Swapping side chains on a minibinder against immunity protein 21

The surface this binder covers has an acidic helix with a tryptophan among its carboxylates, a neighboring stretch of strand and turn bearing histidines, and a loop of mixed hydrophobic and small polar residues. It belongs to immunity protein 21 of a polymorphic toxin system from Micromonosporaceae.

Target sequence: MTFAMVDYHGHCETLSDPADAADWFDEQAGTIMSHGGSGQVIRFGRADGATELRVDIDVDVDLAALCWVADGAHAVEFDPVAAITVLESPDTGLITVPASRARVRAATARQAVLEYVTTGQRPTCVTWVRDPDHPDEPG

Starting minibinder, 89 residues: GLIDEDDLEDLVEEIIEEVERFFLDNLPASRDRSSRVRLMRRINERLQDFLDSYDADEEEAEINQGIIDEYELRIYRVYYVLRAIARRR

This is the structural model for those sequences.
């Protein structure tokens, strides 16, 4: 089973195995983006498939938002602390990820990504929450 | 004022040559994640310095940033190819 990482430019890297995925994640998440910071959106899915796990992350602030795209669930590790600013794509530019969504640390986001690229399933290392009165937030 | 795209084109060509030289002349560094991240930081600093050299009002700054973003993709496409080659096992 082969996975892919897609950066905010839409550039796709094939992930050969979990060690390769860890290296790619660490390099991408640590990259200084065109806005001068590390805030970015990184997308993960099956090779040639749609995104299944979306990661909005800023390693300099140590906050991330995880979204399971199929149902819009978001991961929670702690009560809201702060919003982060991430570069989503060249078309949309910088967006604000609210504190209610940026609910995991960077290390937890990394662990979730590695579990996803190992199992092909929604990570179990985090708690997932949906709000029935507030449908999926694409994005 | 609005950026001069001929000057931007020249800068982007210089940056692409720098990226190519980094990967061709410095194989150990090109395989090192920290070194690649520092390269991209330096490149983004050069682009920001170019933008900052223009005394732009709010509307002009927005236009200038849009132009820079289009040229940046050319740099990143070269970088992605060379990075993939350097990381190949």
């Amino acid at each position: 089973m082969t996975f892919a990482m897609v950066d905010y430019h839409g550039h796709c890297e094939t992930l050969s195995d979990p060690a390769d995925a860890a290296d790619w994640f660490d390099e991408q998440a640590g990259t200084i983006m065109s806005h001068g910071g590390s805030g970015q959106v990184i997308r993960f899915g099956r090779a040639d498939g749609a995104t299944e796990l979306r990661v909005d992350i800023d390693v300099d602030v140590d906050l991330a938002a995880l979204c399971w795209v199929a149902d819009g669930a978001h991961a929670v590790e702690f009560d809201p602390v702060a919003a982060i600013t991430v570069l989503e794509s060249p078309d949309t530019g910088l967006i604000t990820v609210p504190a209610s969504r940026a609910r995991v640390r960077a290390a937890t986001a990394r662990q979730a990504v590695l579990e996803y690229v190992t199992t092909g399933q929604r990570p179990t290392c985090v708690t997932w929450v949906r709000d029935p009165d507030h449908p999926d937030e694409p994005g | 004022g609005l950026i001069d795209e001929d000057d931007l084109e020249d800068l982007v060509e210089e940056i692409i040559e720098e990226v190519e030289r980094f990967f061709l002349d410095n194989l150990p560094a090109s395989r090192d994640r920290s070194s690649r991240v520092r390269l991209m930081r330096r490149i983004n600093e050069r682009l920001q310095d170019f933008l900052d050299s223009y005394d732009a009002d709010e509307e002009e700054a927005e236009i200038n940033q849009g132009i820079i973003d289009e040229y940046e993709l050319r740099i990143y496409r070269v970088y992605y190819v060379l990075r993939a080659i350097a990381r190949r096992r």

All structures and binding changes here come from a computational model, and none is measured.

At the start, the binder meets the target with helices 3 and 4. On helix 3, R33 and R36 face the target's D26 and E27, while R41 and N44 lie along the target loop around I32. On helix 4, Y76 and Y80 sit by the target's H9, and Y79, R83 and R87 reach the acidic helix. Each mutant is made from, and compared with, the best design so far, called the template.

The first mutant is R83Y+R87K, and our calculations indicate that it disfavors complex formation. Both arginines rest against the target's W24 and form salt bridges to E27, with R83 also reaching E13 and R87 reaching D20. Tyrosine keeps contact with W24 and E27 but has no charge, lysine pairs only with D20, and the binder shifts. Lost charge pairing is a likely cause, though neither swap is isolated.

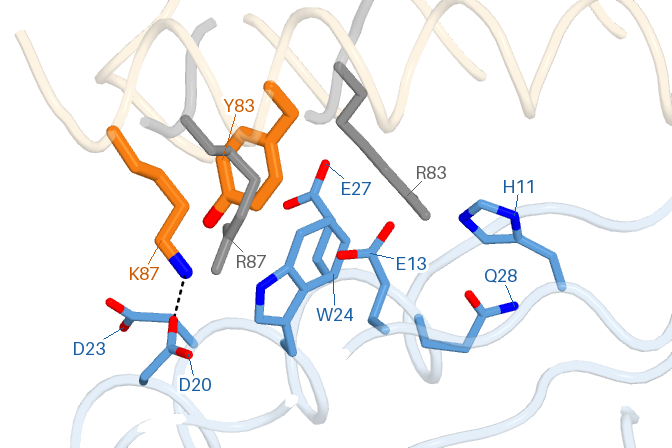
R83Y+R87K near the target's E13, D20, W24 and E27, with old side chains gray, new ones orange and target residues blue. The close-ups each come from a single predicted structure, whose polar contacts are dashed; the text goes by what most predictions agree on, which may be fewer bonds.

Applied to the same template, R83E is predicted to be strongly detrimental to binding. The model finds no reliable placement for this mutant, so its contacts cannot be read. A carboxylate where arginine paired with the target's E13 and E27 presumably turns attraction into repulsion.

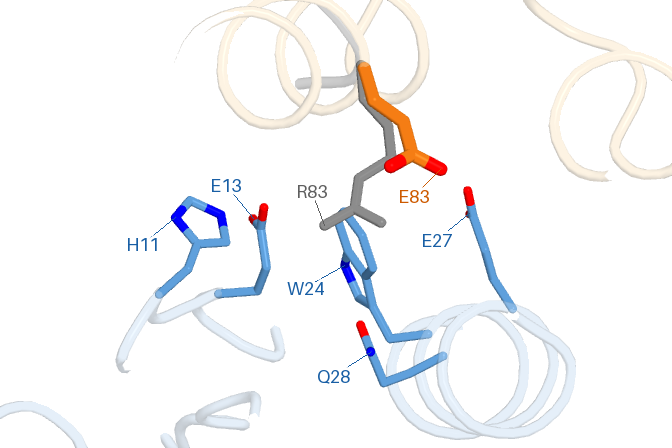
R83E laid onto the template's pose, near the target's E13, W24 and E27.

With R87L, the binder's predicted hold on the target loosens. Leucine still lies against the target's W24 but gives up the salt bridges to D20 and E27. Arginine offers both a nonpolar stem and a charged tip, and nonpolar contact alone seems a poor substitute here.

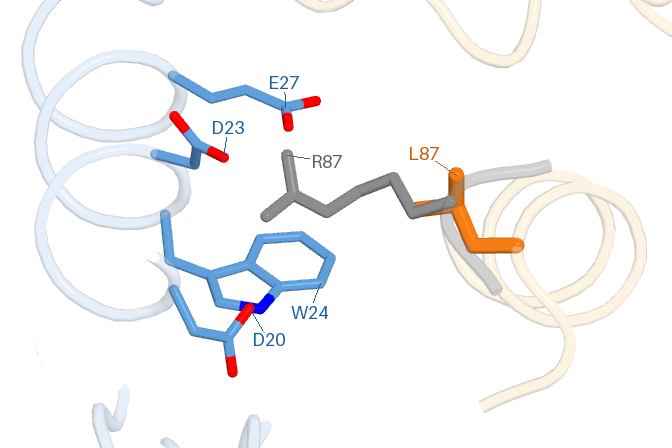
R87L beside the target's D20, D23, W24 and E27.

Our calculations indicate that R41K, on helix 3, disfavors the complex. Either side chain leans on the target's I32, and the binder's R87 even gains a salt bridge to the target's D23. The contacts do not explain this loss.

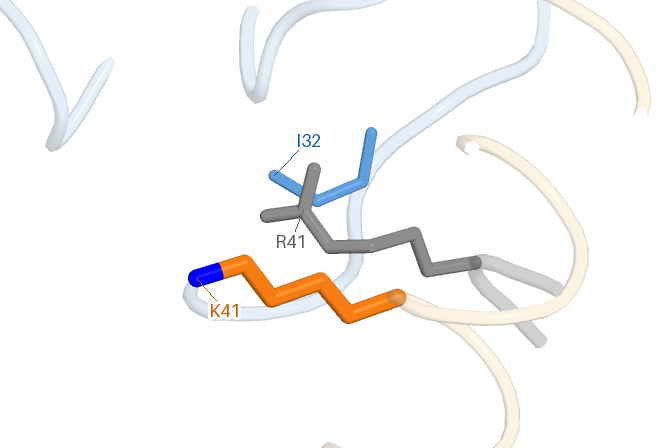
R41K next to the target's I32.

Y80F is predicted to be detrimental to binding. The binder's tyrosine hydrogen-bonds to the target's D7 and H9 while its ring sits against H11. Phenylalanine stays in contact with H11 and D7 but cannot make those bonds. Since the side chains differ only by a hydroxyl, that group is the likely source of tyrosine's advantage.

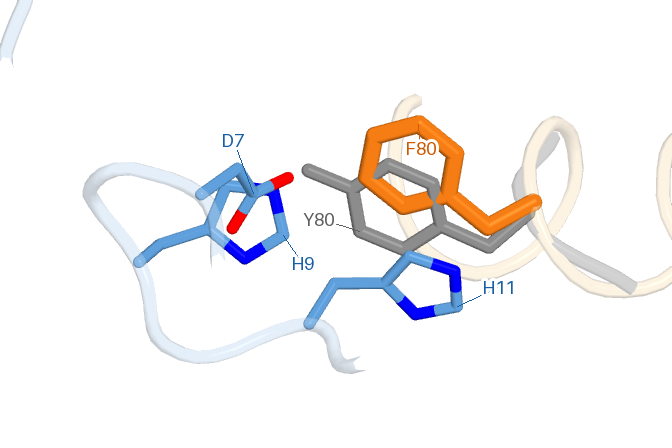
Y80F among the target's D7, H9 and H11.

With R41T+Y80L, the modelled hold weakens. The short threonine only grazes the target's I32, where arginine made fuller contact. Leucine still meets the target's H11 but loses the hydrogen bonds to D7 and H9. Each helix gives something up, so either swap could be responsible.

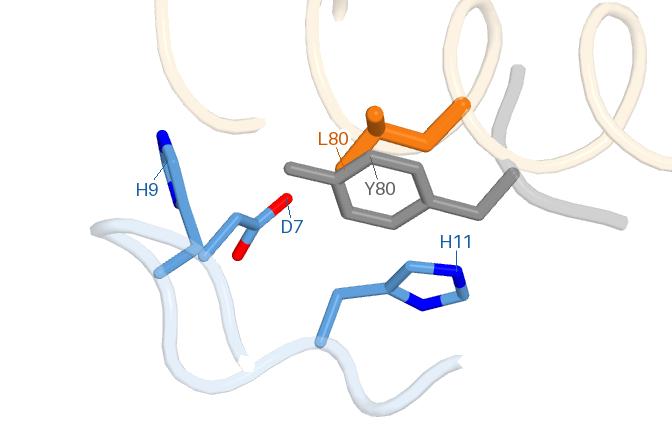
The Y80L swap with the target's D7, H9 and H11.

By our calculations, E72L on helix 4 makes complex formation less favorable. The glutamate lies at the fringe of the target's Y8, H9 and S34, whereas leucine settles against S34. Closer contact need not help, and a hydrophobic side chain may simply be a poor match for these polar neighbors.

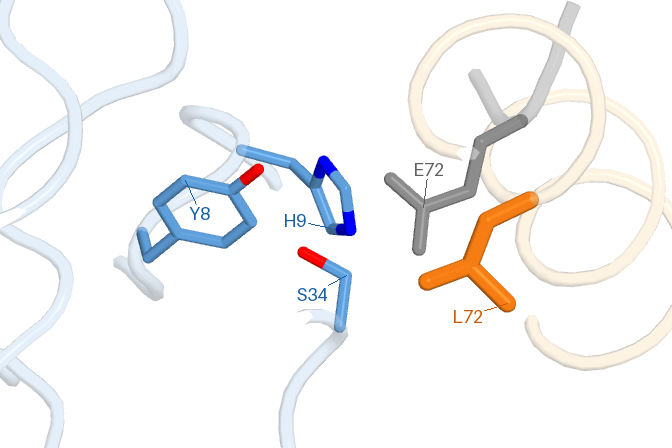
E72L near the target's Y8, H9 and S34.

Applied to this binder, Y76V+Y80E is predicted to be highly detrimental. In the template, Y76 lies against the target's H9, and Y80 engages D7, H9 and H11. The mutant yields no trustworthy bound structure. Removing both rings and putting a negative charge near the target's D7 could each contribute.

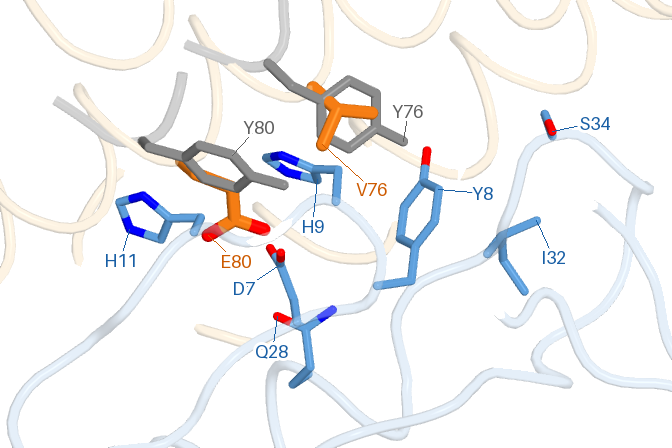
Y76V+Y80E with target residues including D7, H9 and H11.

With R36I+E72P, the predicted hold loosens sharply, and the model cannot place the binder with confidence. Isoleucine cannot replace the salt bridge from the binder's R36 to the target's E27. E72 has little contact to lose, but proline lacks the backbone NH that a helix relies on and may distort helix 4. These effects cannot be separated here.

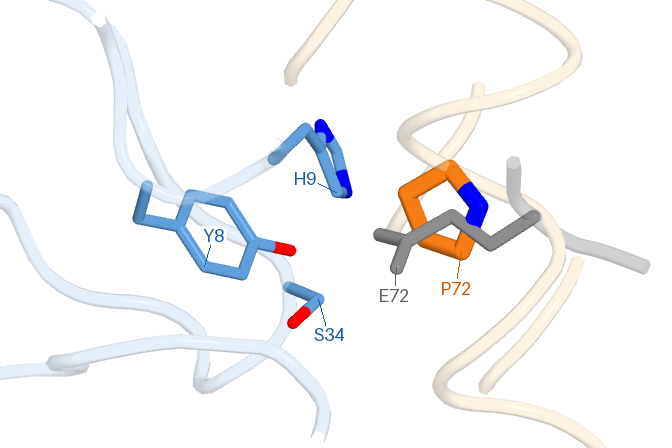
The E72P swap laid onto the template's pose, by the target's Y8, H9 and S34.

Our calculations indicate that R33P favors complex formation. Arginine lay against the target's D26 and E27 with a salt bridge to D26, while proline only brushes E27. Elsewhere, the binder's Q65 gains contact with the target's H35, and its E72 gains a hydrogen bond to the target's S34. Position 33 begins helix 3, where proline is well tolerated, so it may steady the start of the helix or let the binder seat differently. This mutant becomes the template.

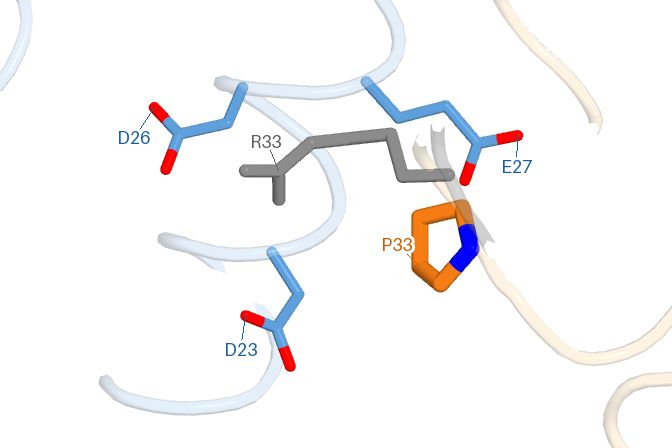
R33P beside the target's D23, D26 and E27.

On this template, Q48F is predicted to be detrimental to binding. Glutamine and phenylalanine both reach from helix 3 to the target's H35 and G36, so the contacts offer no clear reason. A bulky nonpolar ring may fit this stretch of loop poorly.

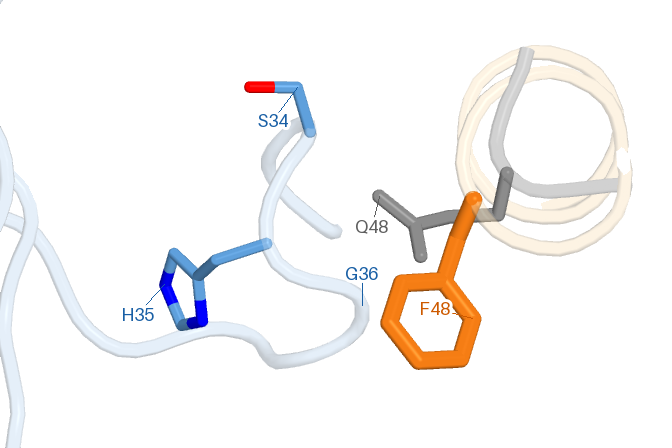
Q48F against the target's S34, H35 and G36.

With N44Y+Y80F, the computed hold slackens. In this template, N44 touches the target's I32 and hydrogen-bonds to the backbone of S34. Tyrosine meets I32 and G36 without that bond, and the binder's Q48 and Q65 lose contacts with the same loop. F80 again forfeits the bonds to the target's D7 and H9. Because Y80F was unfavorable alone, the share due to N44Y is uncertain.

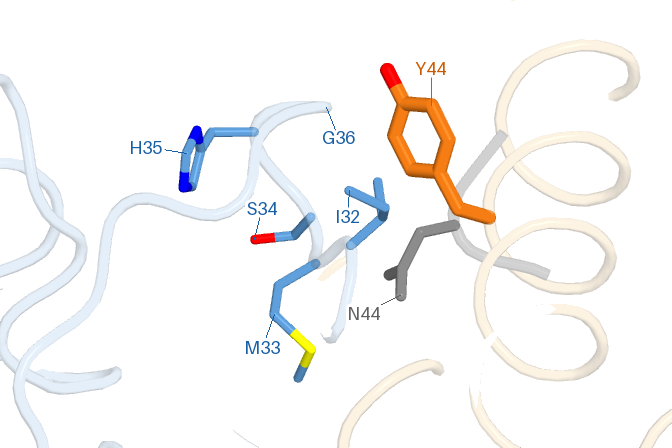
The N44Y swap along the target loop from I32 to G36.

N44Q+Q48E disfavors the complex in our calculations. The longer Q44 lies along the target's I32, M33 and S34 but misses the backbone hydrogen bond. E48 largely withdraws from the target's H35 and G36, and the binder's E72 loses its own bond to the S34 backbone. Bonding to this loop appears to depend on precise reach, although the swaps are tested together.

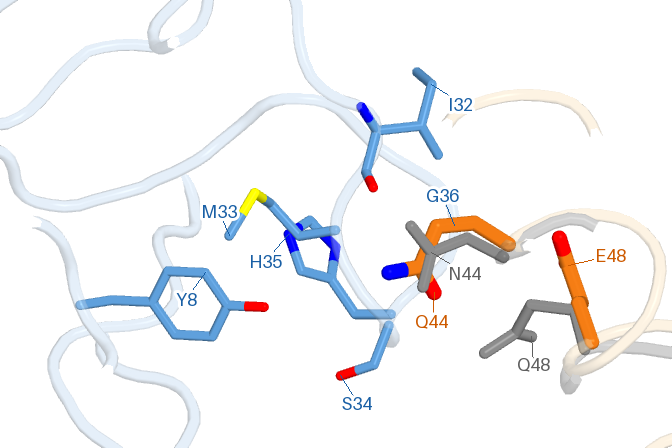
N44Q+Q48E with the target's Y8 and the loop from I32 to G36.

Applied to this binder, R74Y is expected to impair binding. Neither side chain at this helix 4 position keeps in touch with the target, yet the binder's Y80 loses its hydrogen bond to the target's H9. The effect is presumably indirect, perhaps through helix packing or reduced positive charge near an acidic partner.

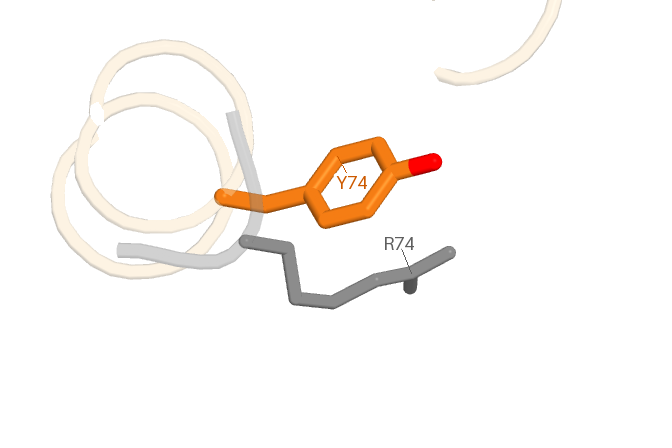
R74Y, with no target residue close enough to be drawn.

With Y80K, the predicted hold becomes far looser, and no dependable bound arrangement emerges. Lysine might seem a natural partner for the target's D7, but it lacks the ring that meets H11 and the hydroxyl that bonds to D7 and H9. Taken with the earlier swaps here, this suggests that the site prefers tyrosine's particular shape and polarity.

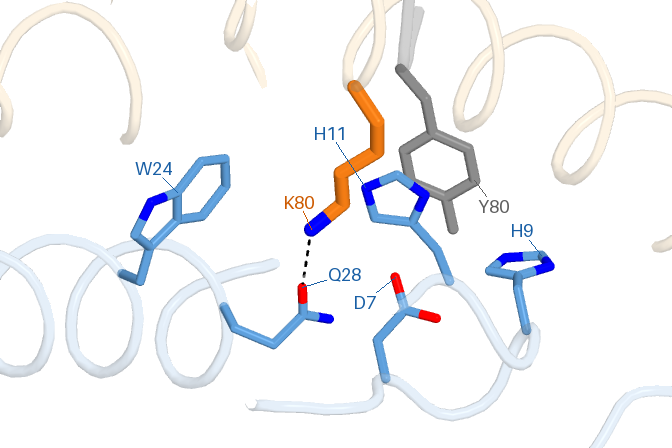
Y80K near the target's D7, H9, H11, W24 and Q28.

Our calculations indicate that D32N+M40R strongly favors complex formation. On helix 3, methionine only skimmed the target's T31. Arginine lies along E27, forms a salt bridge with it and hydrogen-bonds to Q28. The binder's R36 also gains a salt bridge to the target's D23, R41 a contact with T31, and E72 a hydrogen bond to H9, while some contacts with the target's S34 and G36 are lost.

Binder position 32 sits in a loop and has no lasting target contact before or after. R40 is the more visible explanation, but removing a negative charge at 32 could also help against an acidic target, and neither swap is tested alone. Both are carried into the new template.

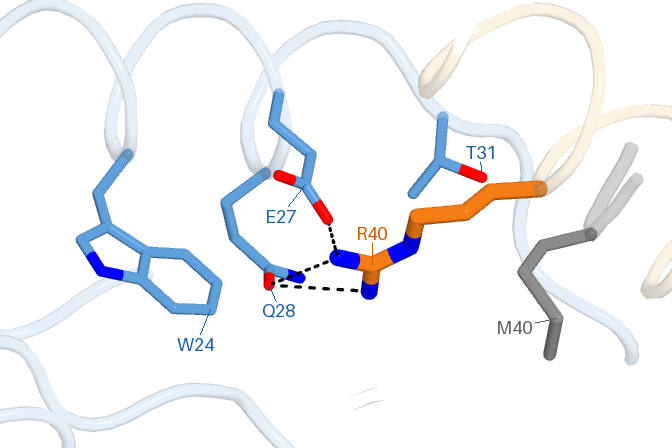
The M40R swap with the target's W24, E27, Q28 and T31.

P33A+V37K is predicted to be severely detrimental to binding. Alanine, like proline, makes only glancing contact. Valine fitted against the target's E27 and G30, whereas lysine keeps only E27 and forms no salt bridge with it. Nearby, the binder's R41 loses its hydrogen bond to the target's G30 backbone, its contact with T31 and its salt bridge to D60. Gains on helix 4 do not compensate. The longer side chain, the missing proline or both may unsettle helix 3.

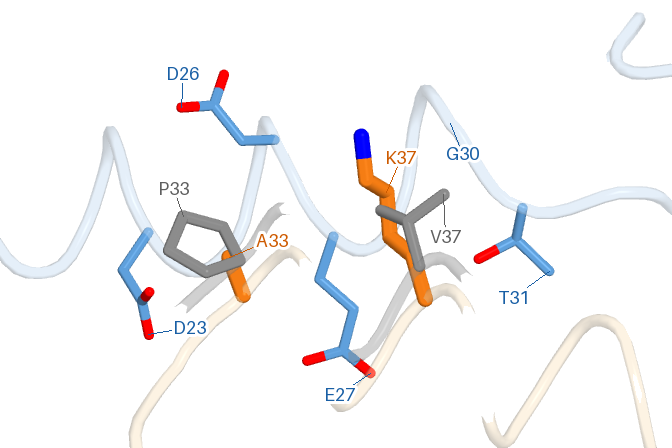
P33A+V37K near the target's D23, D26, E27, G30 and T31.

With E45F+E72H, the modelled hold loosens greatly. On helix 3, phenylalanine makes fuller contact with the target's I32 than glutamate did. But E72 in this template hydrogen-bonds to the target's Y8, H9 and S34, and histidine maintains no contact at all. The binder's Q65 also leaves the target's H35. Losing that polar network is a plausible cause, though F45 may contribute.

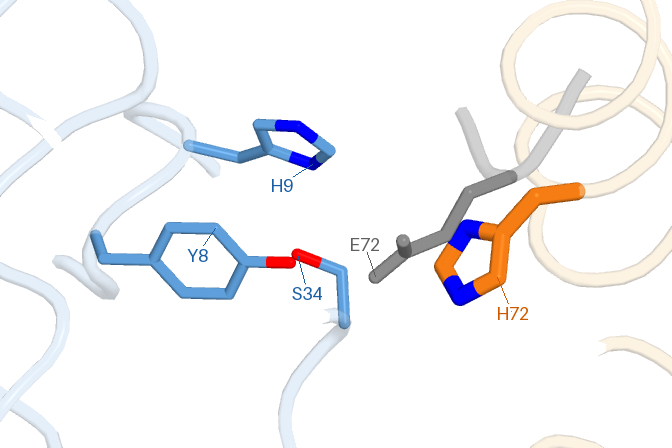
The E72H swap by the target's Y8, H9 and S34.

Our calculations indicate that Q48S is about neutral toward complex formation. Glutamine now only skirts the target loop from M33 to G36, and serine just reaches S34, so there is apparently little to lose. The template stays as it is.

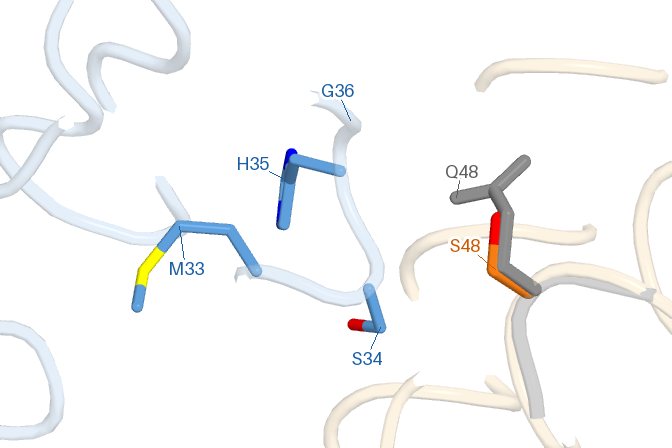
Q48S beside the target's M33, S34, H35 and G36.

The best design overall carries D32N+R33P+M40R. It is predicted to bind far better than the starting design, and its interface is modelled with confidence.

Final sequence: GLIDEDDLEDLVEEIIEEVERFFLDNLPASRNPSSRVRLRRRINERLQDFLDSYDADEEEAEINQGIIDEYELRIYRVYYVLRAIARRR

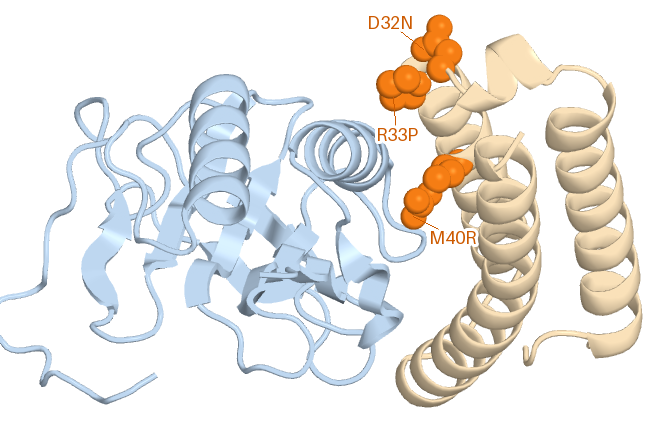
The whole final complex, with the target pale blue, the binder pale orange and the side chains of D32N+R33P+M40R as orange spheres.

Against the target's acidic helix, the predictions favor arginines. The binder's R36, R40 and R83 converge on the target's E27, helped by a hydrogen bond from Y79, while R87 pairs with the target's D20 and D23 and R83 covers W24. By the target's D7, H9 and H11, they favor tyrosine at binder position 80, with glutamate at 72 to bond to Y8, H9 and S34. Along the target from G30 into the loop, they favor a compact valine at 37, arginine at 41 and asparagine at 44, the latter two bonding to target backbone. Proline suits position 33 at the start of helix 3, asparagine at 32 accompanies R40, and position 48 accepts glutamine or serine.

The predictions argue against an acid at 83, against replacing Y80 or the arginines at 41 and 87, and against hydrophobic swaps such as leucine at 72 or phenylalanine at 48. Lysine at 37 and proline within helix 4 also deserve caution, though each appears only alongside another swap. On this surface, positive charge seems to help where the side chain has the reach and shape to meet a partner.